Minibinder variants against a Burkholderiales DUF3892 protein

A phenylalanine on the helix of the target, a DUF3892 domain-containing protein from Burkholderiales, marks the middle of the site. With a tryptophan and a leucine from the neighbouring strands it forms a hydrophobic patch, flanked by acidic side chains and serines. All structures here, and every shift in binding, are computed predictions that no measurement has checked.

Target sequence: MAVYLQCVAKRMRGGYKHEHIHILWWVQVVDGKPTNETGFSTKEQLIDFVESSGPHALWCPAAKPGQPGAWVGVQTLGRKKYLQAYRDGRPTEDLLGLPDK

Starting minibinder, 64 residues: SDREIGEAFKRFLRVFFSKAAAQGRRADEAFLFRILRRFEREVGDEEVRRELREFYRRLLEAAA

The two are predicted to dock like this:
């Protein structure tokens, strides 16, 4: 049974870069199917979730049609952490492509 | 509102426990308590805080 959160929207605070993602809206996915469990969380809560749950906890749809989505990891810049989507080991811009709310 | 934030956090906790269960592991109580305390700093309404603590305890009991 595979359980993860799929990103659906974002709220930025203080800038336009990945470290400025403040809130992500999400839907729970179980075995590839969205459930009725939806919500929003701060980046700090989601960082905790990803770090405790592993690399397949938080998923972001591709910003461009026709591309696969990307799993969200945690990047460190100095003492600060931020969320960053990765595909094939490379960072993507998919999180920044999410609709703003 | 503090009520809306509280409900969002309850949904997040439910998913957290579901993910741990799907991985065949028990939720780390110390880690989850830290997450709860971080969230309480965002919520000032004492009734909402009390509801969150009770909800958290019920999730732990159900997972035991």
């Amino acid at each position: 049974m595979a359980v993860y959160l799929q990103c659906v929207a974002k709220r930025m605070r203080g800038g336009y870069k990945h470290e400025h993602i403040h809130i992500l809206w999400w839907v729970q996915v179980v075995d590839g199917k969205p459930t009725n469990e939806t919500g929003f969380s701060t980046k700090e809560q989601l960082i905790d979730f990803v770090e405790s749950s592993g690399p397949h906890a938080l998923w972001c749809p591709a910003a461009k049609p026709g591309q696969p989505g990307a799993w969200v990891g945690v990047q460190t810049l100095g003492r600060k952490k931020y969320l960053q989507a990765y595909r094939d080991g490379r960072p993507t811009e998919d999180l920044l492509g999410l609709p703003d709310k | 509102s503090d009520r809306e934030i509280g409900e969002a956090f309850k949904r997040f906790l439910r998913v957290f426990f579901s993910k741990a269960a799907a991985q065949g592991r028990r939720a780390d109580e110390a880690f989850l308590f830290r997450i709860l305390r971080r969230f309480e700093r965002e919520v000032g309404d004492e009734e909402v805080r009390r509801e969150l603590r009770e909800f958290y305890r019920r999730l732990l009991e159900a997972a035991a």

In the starting design, the binder's first helix lays Phe12, Val15, Phe16 and Lys19 around that phenylalanine, target Phe49. Its second helix meets target Asp48 through Phe31, Ile35 and Arg38. Each variant is made from the best design so far, the incumbent, and compared with it.

The first variant combines R11W and F12M and is predicted to bind far more weakly. In the incumbent, binder Arg11 lies against target Trp26 and Glu37 and hydrogen-bonds to the Thr38 backbone, while binder Phe12 rests on target Gln45 and Phe49. The variant cannot be placed reliably, and the effects of its two changes cannot be separated.

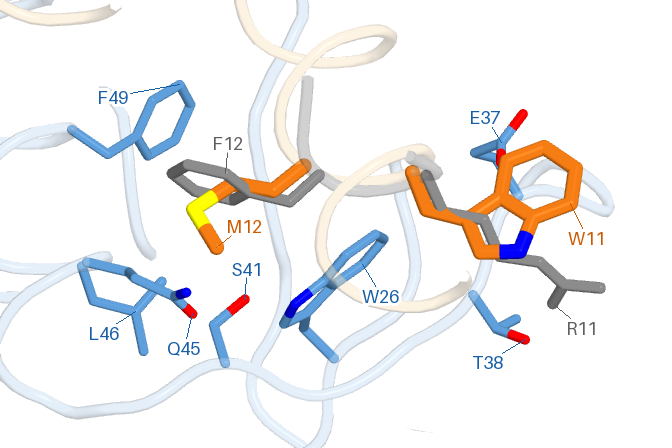
R11W and F12M laid onto the earlier design's pose, with old side chains gray, new ones orange and target residues, including Trp26, Glu37, Gln45 and Phe49, blue. Throughout, dashed lines are the polar contacts of just the one model drawn; only those that persist from model to model count as bonds in the text.

With Q23H, predicted affinity decreases. Binder Gln23, at the end of the first helix, donates a hydrogen bond to the backbone of target Ser53. A stiffer histidine may fail to reach the same carbonyl, although the variant's pose is too uncertain to show this.

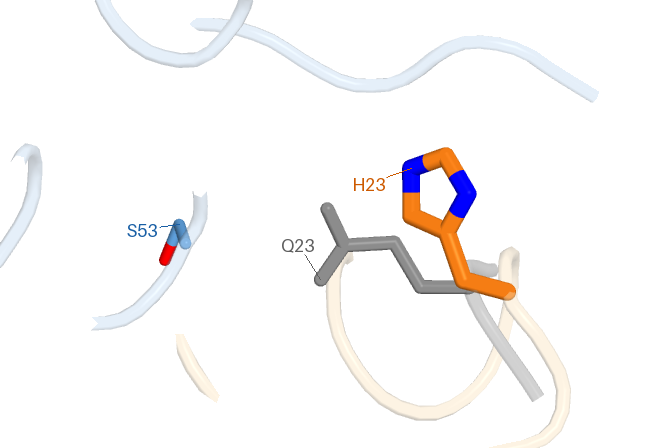
Q23H beside target Ser53.

F31Y with R38K ranks about level with the incumbent and is not kept. Binder Tyr31 retains the phenylalanine's contacts with target Asp48 and Ser52 and adds hydrogen bonds to the side chain and backbone of Asp48. Binder Lys38, however, only grazes Asp48, where arginine makes a salt bridge. A gain and a loss may cancel, or neither may matter much.

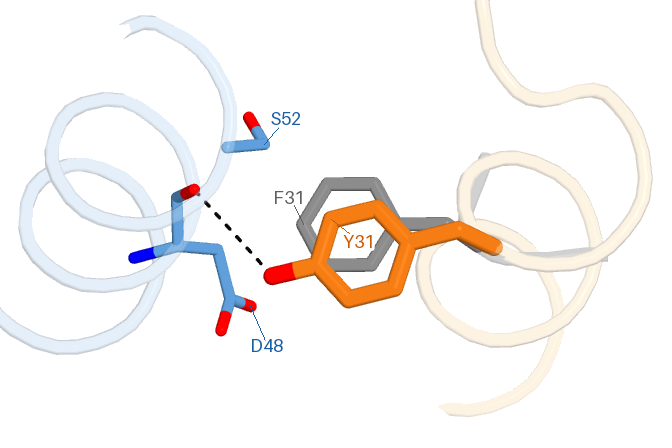
F31Y with target Asp48 and Ser52.

S18L is predicted to bind more tightly and becomes the incumbent. Binder Ser18, on the first helix, hardly reaches target Val3 and Gln28, whereas leucine settles against Met1 and Val3. A larger, nonpolar side chain probably makes a better partner for these hydrophobic residues at the target's N-terminus.

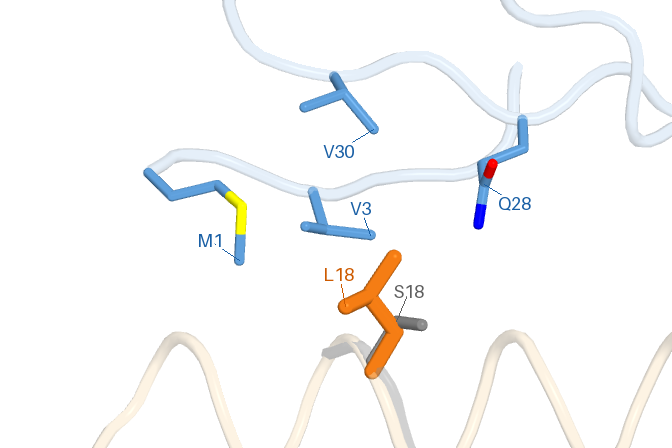
S18L among target Met1, Val3, Gln28 and Val30.

R11H is far less likely to bind, by the model. In the incumbent, binder Arg11 lies along target Glu37, and with histidine no dependable pose emerges. A change at this position alone can therefore upset the predicted complex, perhaps because a rigid ring fits poorly where a flexible chain can bend aside.

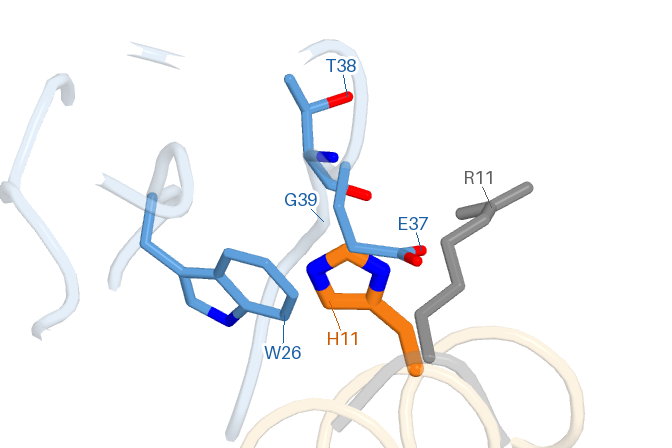
R11H laid onto the earlier design's pose, near target Trp26, Glu37, Thr38 and Gly39.

R25S ranks lower. Binder Arg25, in the loop after the first helix, only brushes target Ser52 and Ser53, and serine makes no lasting contact. Elsewhere, binder Phe16 loses target Ser52, while binder Phe12 gains target Leu5 and binder Arg34 forms a salt bridge with target Asp48. These mixed shifts do not clearly explain the drop.

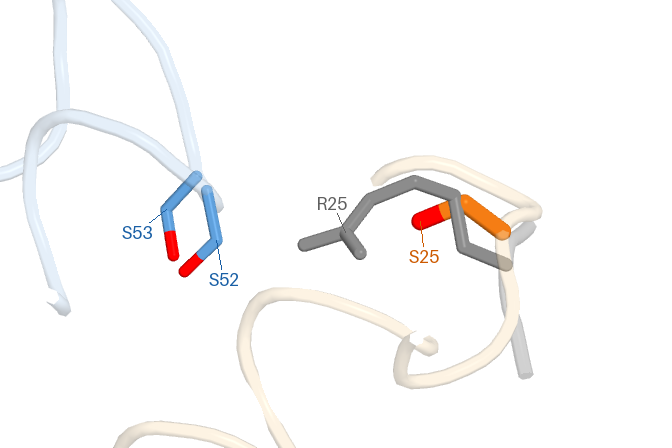
R25S near target Ser52 and Ser53.

E4M leaves predicted affinity essentially unchanged, and the incumbent stays. Binder position 4 is near the start of the first helix, where glutamate and methionine alike only skim target Phe40. It seems too peripheral for a hydrophobic side chain to gain anything.

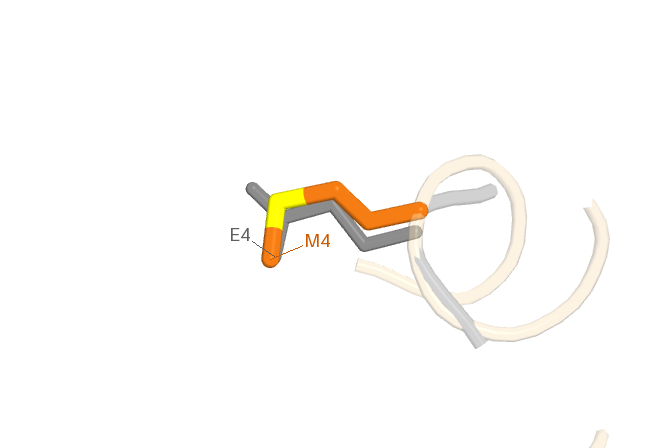
E4M, with no target residue close enough to be drawn.

With L52V, predicted affinity increases greatly, and the change is carried forward. Binder position 52 is on the third helix, and neither leucine nor valine has a steady contact with the target. The interface contacts do not explain the result. An effect on how the binder's own helices fit together is possible, but that is conjecture.

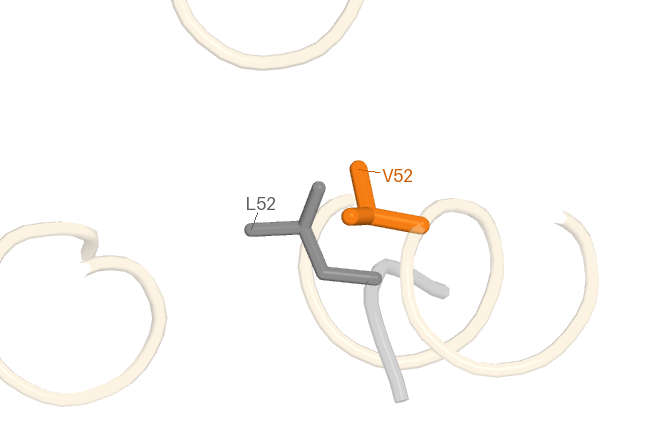
L52V in the binder, with no target residue near enough to show.

F31V ranks far higher and gives the next incumbent. On the binder's second helix, Phe31 touches target Asp48 and Ser52, while valine touches only Asp48. Polar contacts appear nearby: binder Arg25 hydrogen-bonds to target Ser53 and the Ser52 backbone, and binder Arg34 forms a salt bridge with target Asp48. Removing the bulky ring plausibly lets these arginines settle onto the polar face of the target's helix.

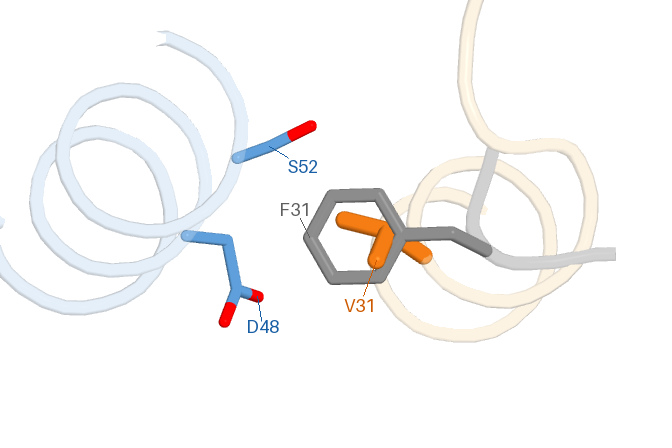
F31V beside target Asp48 and Ser52.

R14N is predicted to bind more weakly. Binder Arg14, on the first helix, forms a salt bridge with target Glu37, whereas the short, neutral asparagine finds no steady partner. Binder Val31 also loses its contact with target Asp48. The missing charge pair is the likeliest cause, and arginine stays.

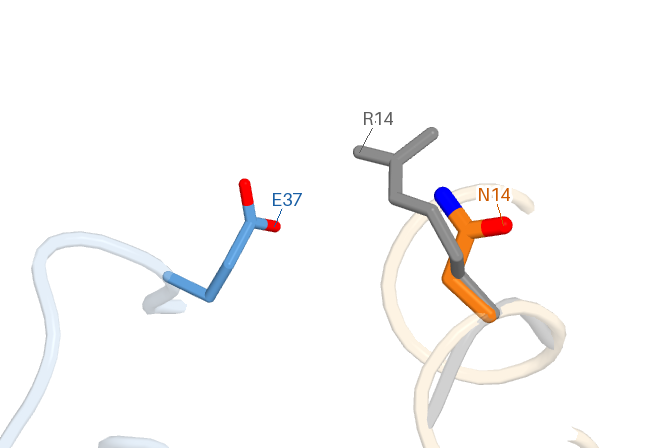
R14N with target Glu37.

F9L together with F33E is more likely to bind, by the model, and both changes are kept. Binder Phe9 rests on target Gln45, which leucine scarcely reaches, and binder position 33, on the second helix, has no steady target contact before or after. Binder Phe12 now also meets target Leu5, Trp26 and Ser41, although binder Arg25 loses its hydrogen bond to target Ser53. Fuller seating of Phe12 may account for the gain, but neither change can be credited alone.

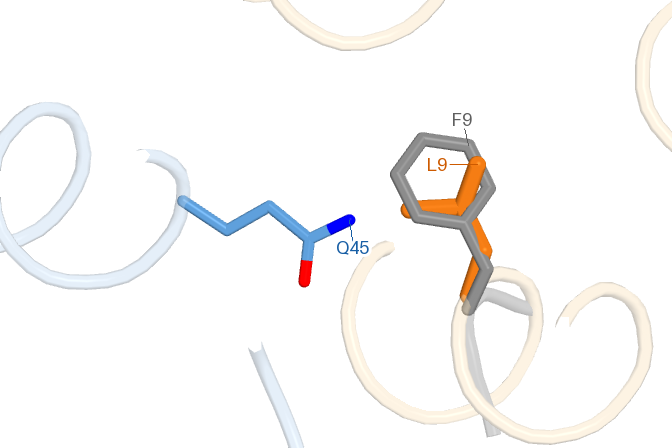
F9L next to target Gln45.

Predicted affinity decreases sharply when F12Y and F16D are combined. In the incumbent, binder Phe12 sits among target Leu5, Trp26, Ser41, Gln45 and Phe49, and binder Phe16 also leans on Phe49. The variant has no trustworthy pose. Burying either a hydroxyl or a carboxylate against this largely nonpolar surface could be costly, so either change, or both, may be responsible.

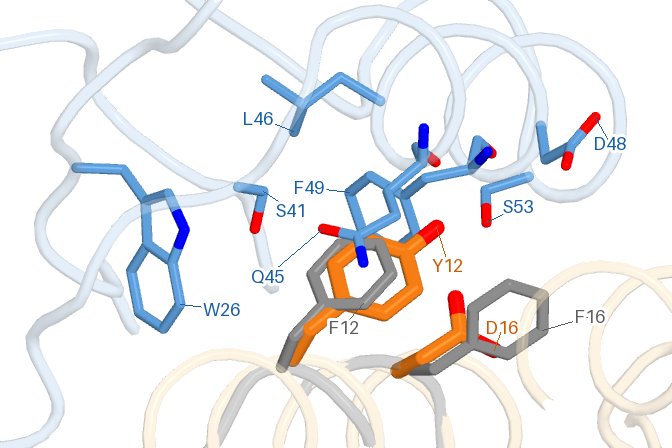
F12Y and F16D laid onto the earlier design's pose, with target residues including Trp26, Gln45, Asp48 and Phe49.

F12H with A22L ranks far lower. Histidine puts a smaller, polar ring in the place of binder Phe12, and leucine adds bulk where binder Ala22 already meets target Met1 and Val3. Poorer hydrophobic packing and crowding are both plausible, but the modelled complex is too uncertain to distinguish them.

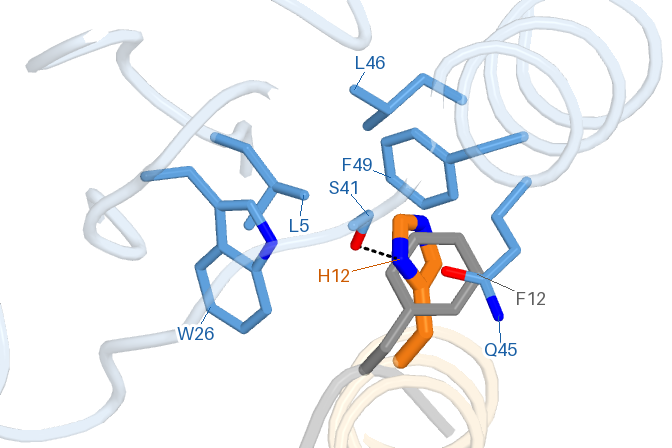
F12H among target Leu5, Trp26, Ser41, Gln45, Leu46 and Phe49.

The variant carrying V15N and R34N is about as likely to bind as the incumbent, by the model, and is set aside. Binder Val15 contacts target Leu5, Trp26, Gln28 and Phe49, while asparagine keeps Leu5 and hydrogen-bonds to Gln28 and Glu37. Binder Asn34 gives up the salt bridge to target Asp48, and binder Phe12 loses target Leu5 and Trp26. Binder Arg11 shifts from target Glu37 to Trp26, and binder Arg25 regains its bond to target Ser53. The new hydrogen bonds may offset the losses.

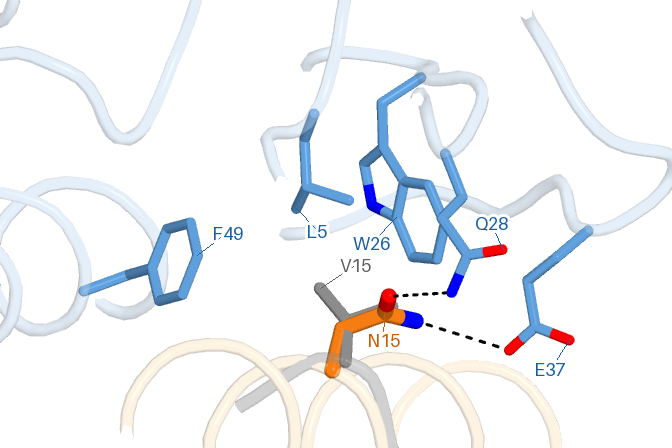
V15N with target Leu5, Trp26, Gln28, Glu37 and Phe49.

R25H makes little difference to the ranking and is not adopted. The binder's loop loses its hydrogen bond to the backbone of target Ser52, with no steady contact to replace it, while binder Arg11 gains target Trp26. That hydrogen bond appears dispensable here. The contacts leave it unclear why histidine is tolerated when serine, in an earlier incumbent, is not.

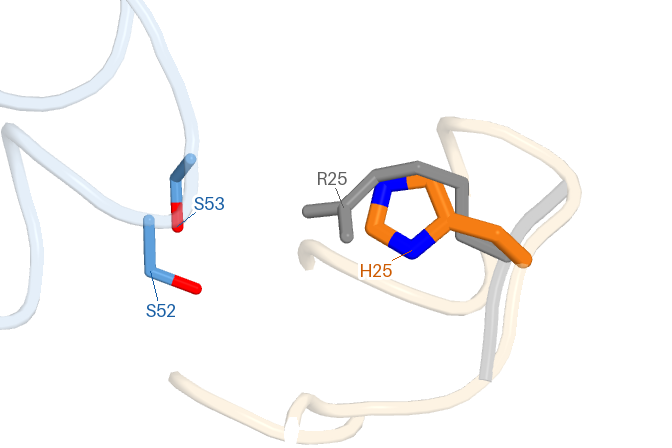
R25H near target Ser52 and Ser53.

F12V on its own is predicted to bind far more weakly. The binder takes a different pose, in which Val12 touches target Val3 instead of the pocket formed by Leu5, Trp26, Ser41, Gln45 and Phe49. This variant isolates position 12 and suggests that a large nonpolar ring anchors the binder there, which also fits the paired variants carrying methionine, tyrosine or histidine.

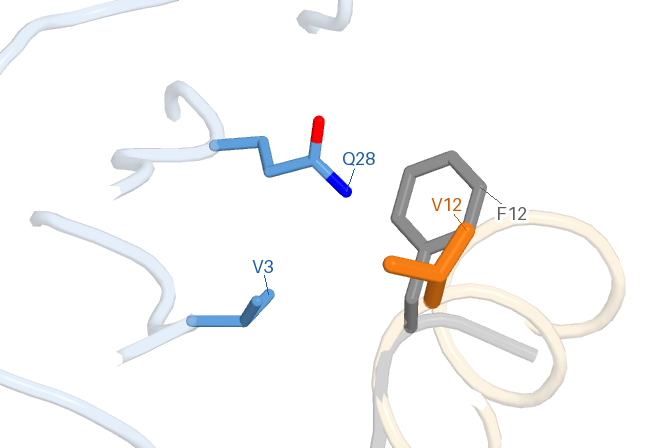
F12V with the old binder laid onto the new pose, beside target Val3 and Gln28.

With R11T, predicted affinity holds roughly steady, and the incumbent remains. Binder Arg11 contacts target Glu37 and hydrogen-bonds to the Thr38 backbone, whereas threonine rests against Trp26. Neither the charge nor that bond seems essential in this incumbent. The earlier results with histidine and, less directly, tryptophan may reflect a poor fit for rings more than a need for arginine.

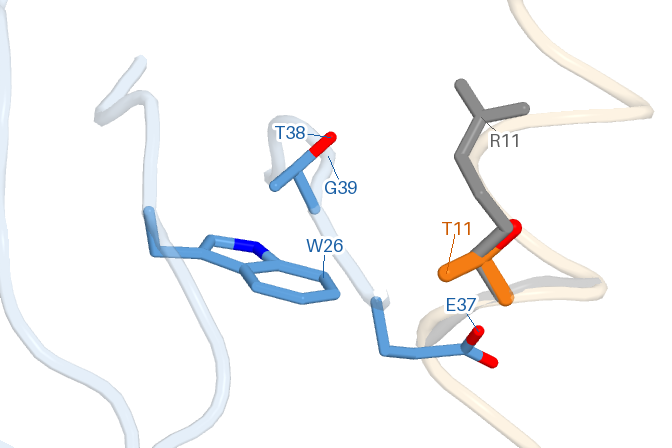
R11T with target Trp26, Glu37, Thr38 and Gly39.

L18F ranks on a par with the incumbent, so leucine stays. Binder Phe18 keeps the contacts with target Met1 and Val3 and extends to Gln28, but binder Ala22 loses target Met1 and binder Arg11 loses target Glu37. Leucine apparently already supplies most of what this patch rewards.

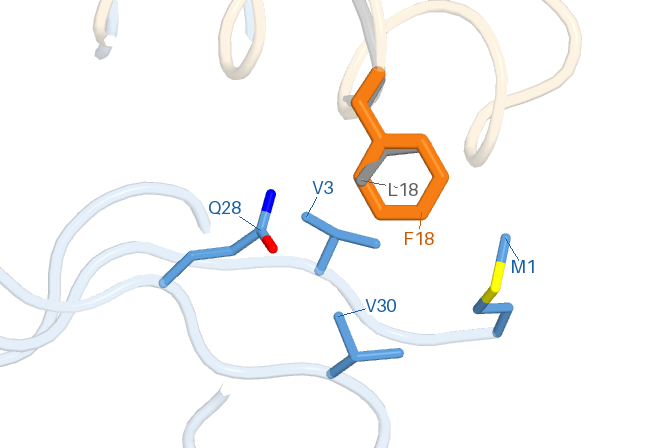
L18F among target Met1, Val3, Gln28 and Val30.

The best design overall carries F9L, S18L, F31V, F33E and L52V. It ranks far higher than the start, and its interface is predicted with confidence.

Final sequence: SDREIGEALKRFLRVFFLKAAAQGRRADEAVLERILRRFEREVGDEEVRREVREFYRRLLEAAA

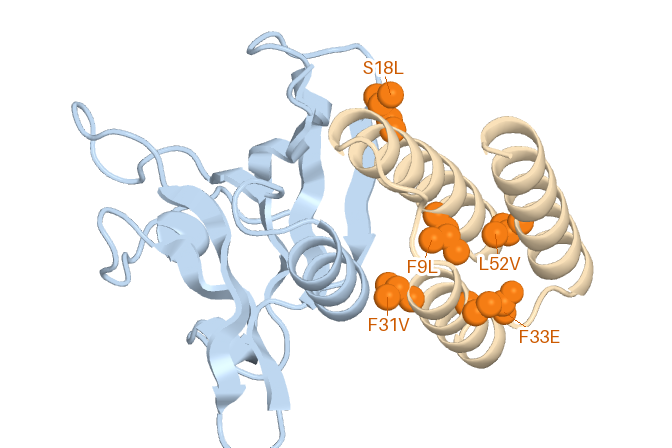
The whole final complex, with the target pale blue, the binder pale orange and the side chains that differ from the start as orange spheres.

The predictions favor a binder whose first helix covers the hydrophobic surface between the target's helix and strands. Phenylalanine at binder position 12 is the clearest preference, seated against target Leu5, Trp26 and Phe49. Binder position 18 does best with a sizeable hydrophobic residue, leucine or phenylalanine, facing target Met1 and Val3. Binder Val15, Phe16, Lys19 and Ala22 fill out this face, though none is varied alone, and asparagine at 15 is tolerated alongside R34N.

At the polar rim, the predictions favor binder Arg14 opposite target Glu37 and binder Gln23 at the backbone of target Ser53. On the binder's second helix they prefer a compact valine at 31, with Arg34 and Arg38 pairing with target Asp48. Binder Val52 and the combination of Leu9 and Glu33 are also favored, apparently for indirect reasons. The changes to avoid are a smaller or more polar side chain at binder position 12, a ring at 11, a short neutral residue such as asparagine at 14, histidine at 23 and serine at 25.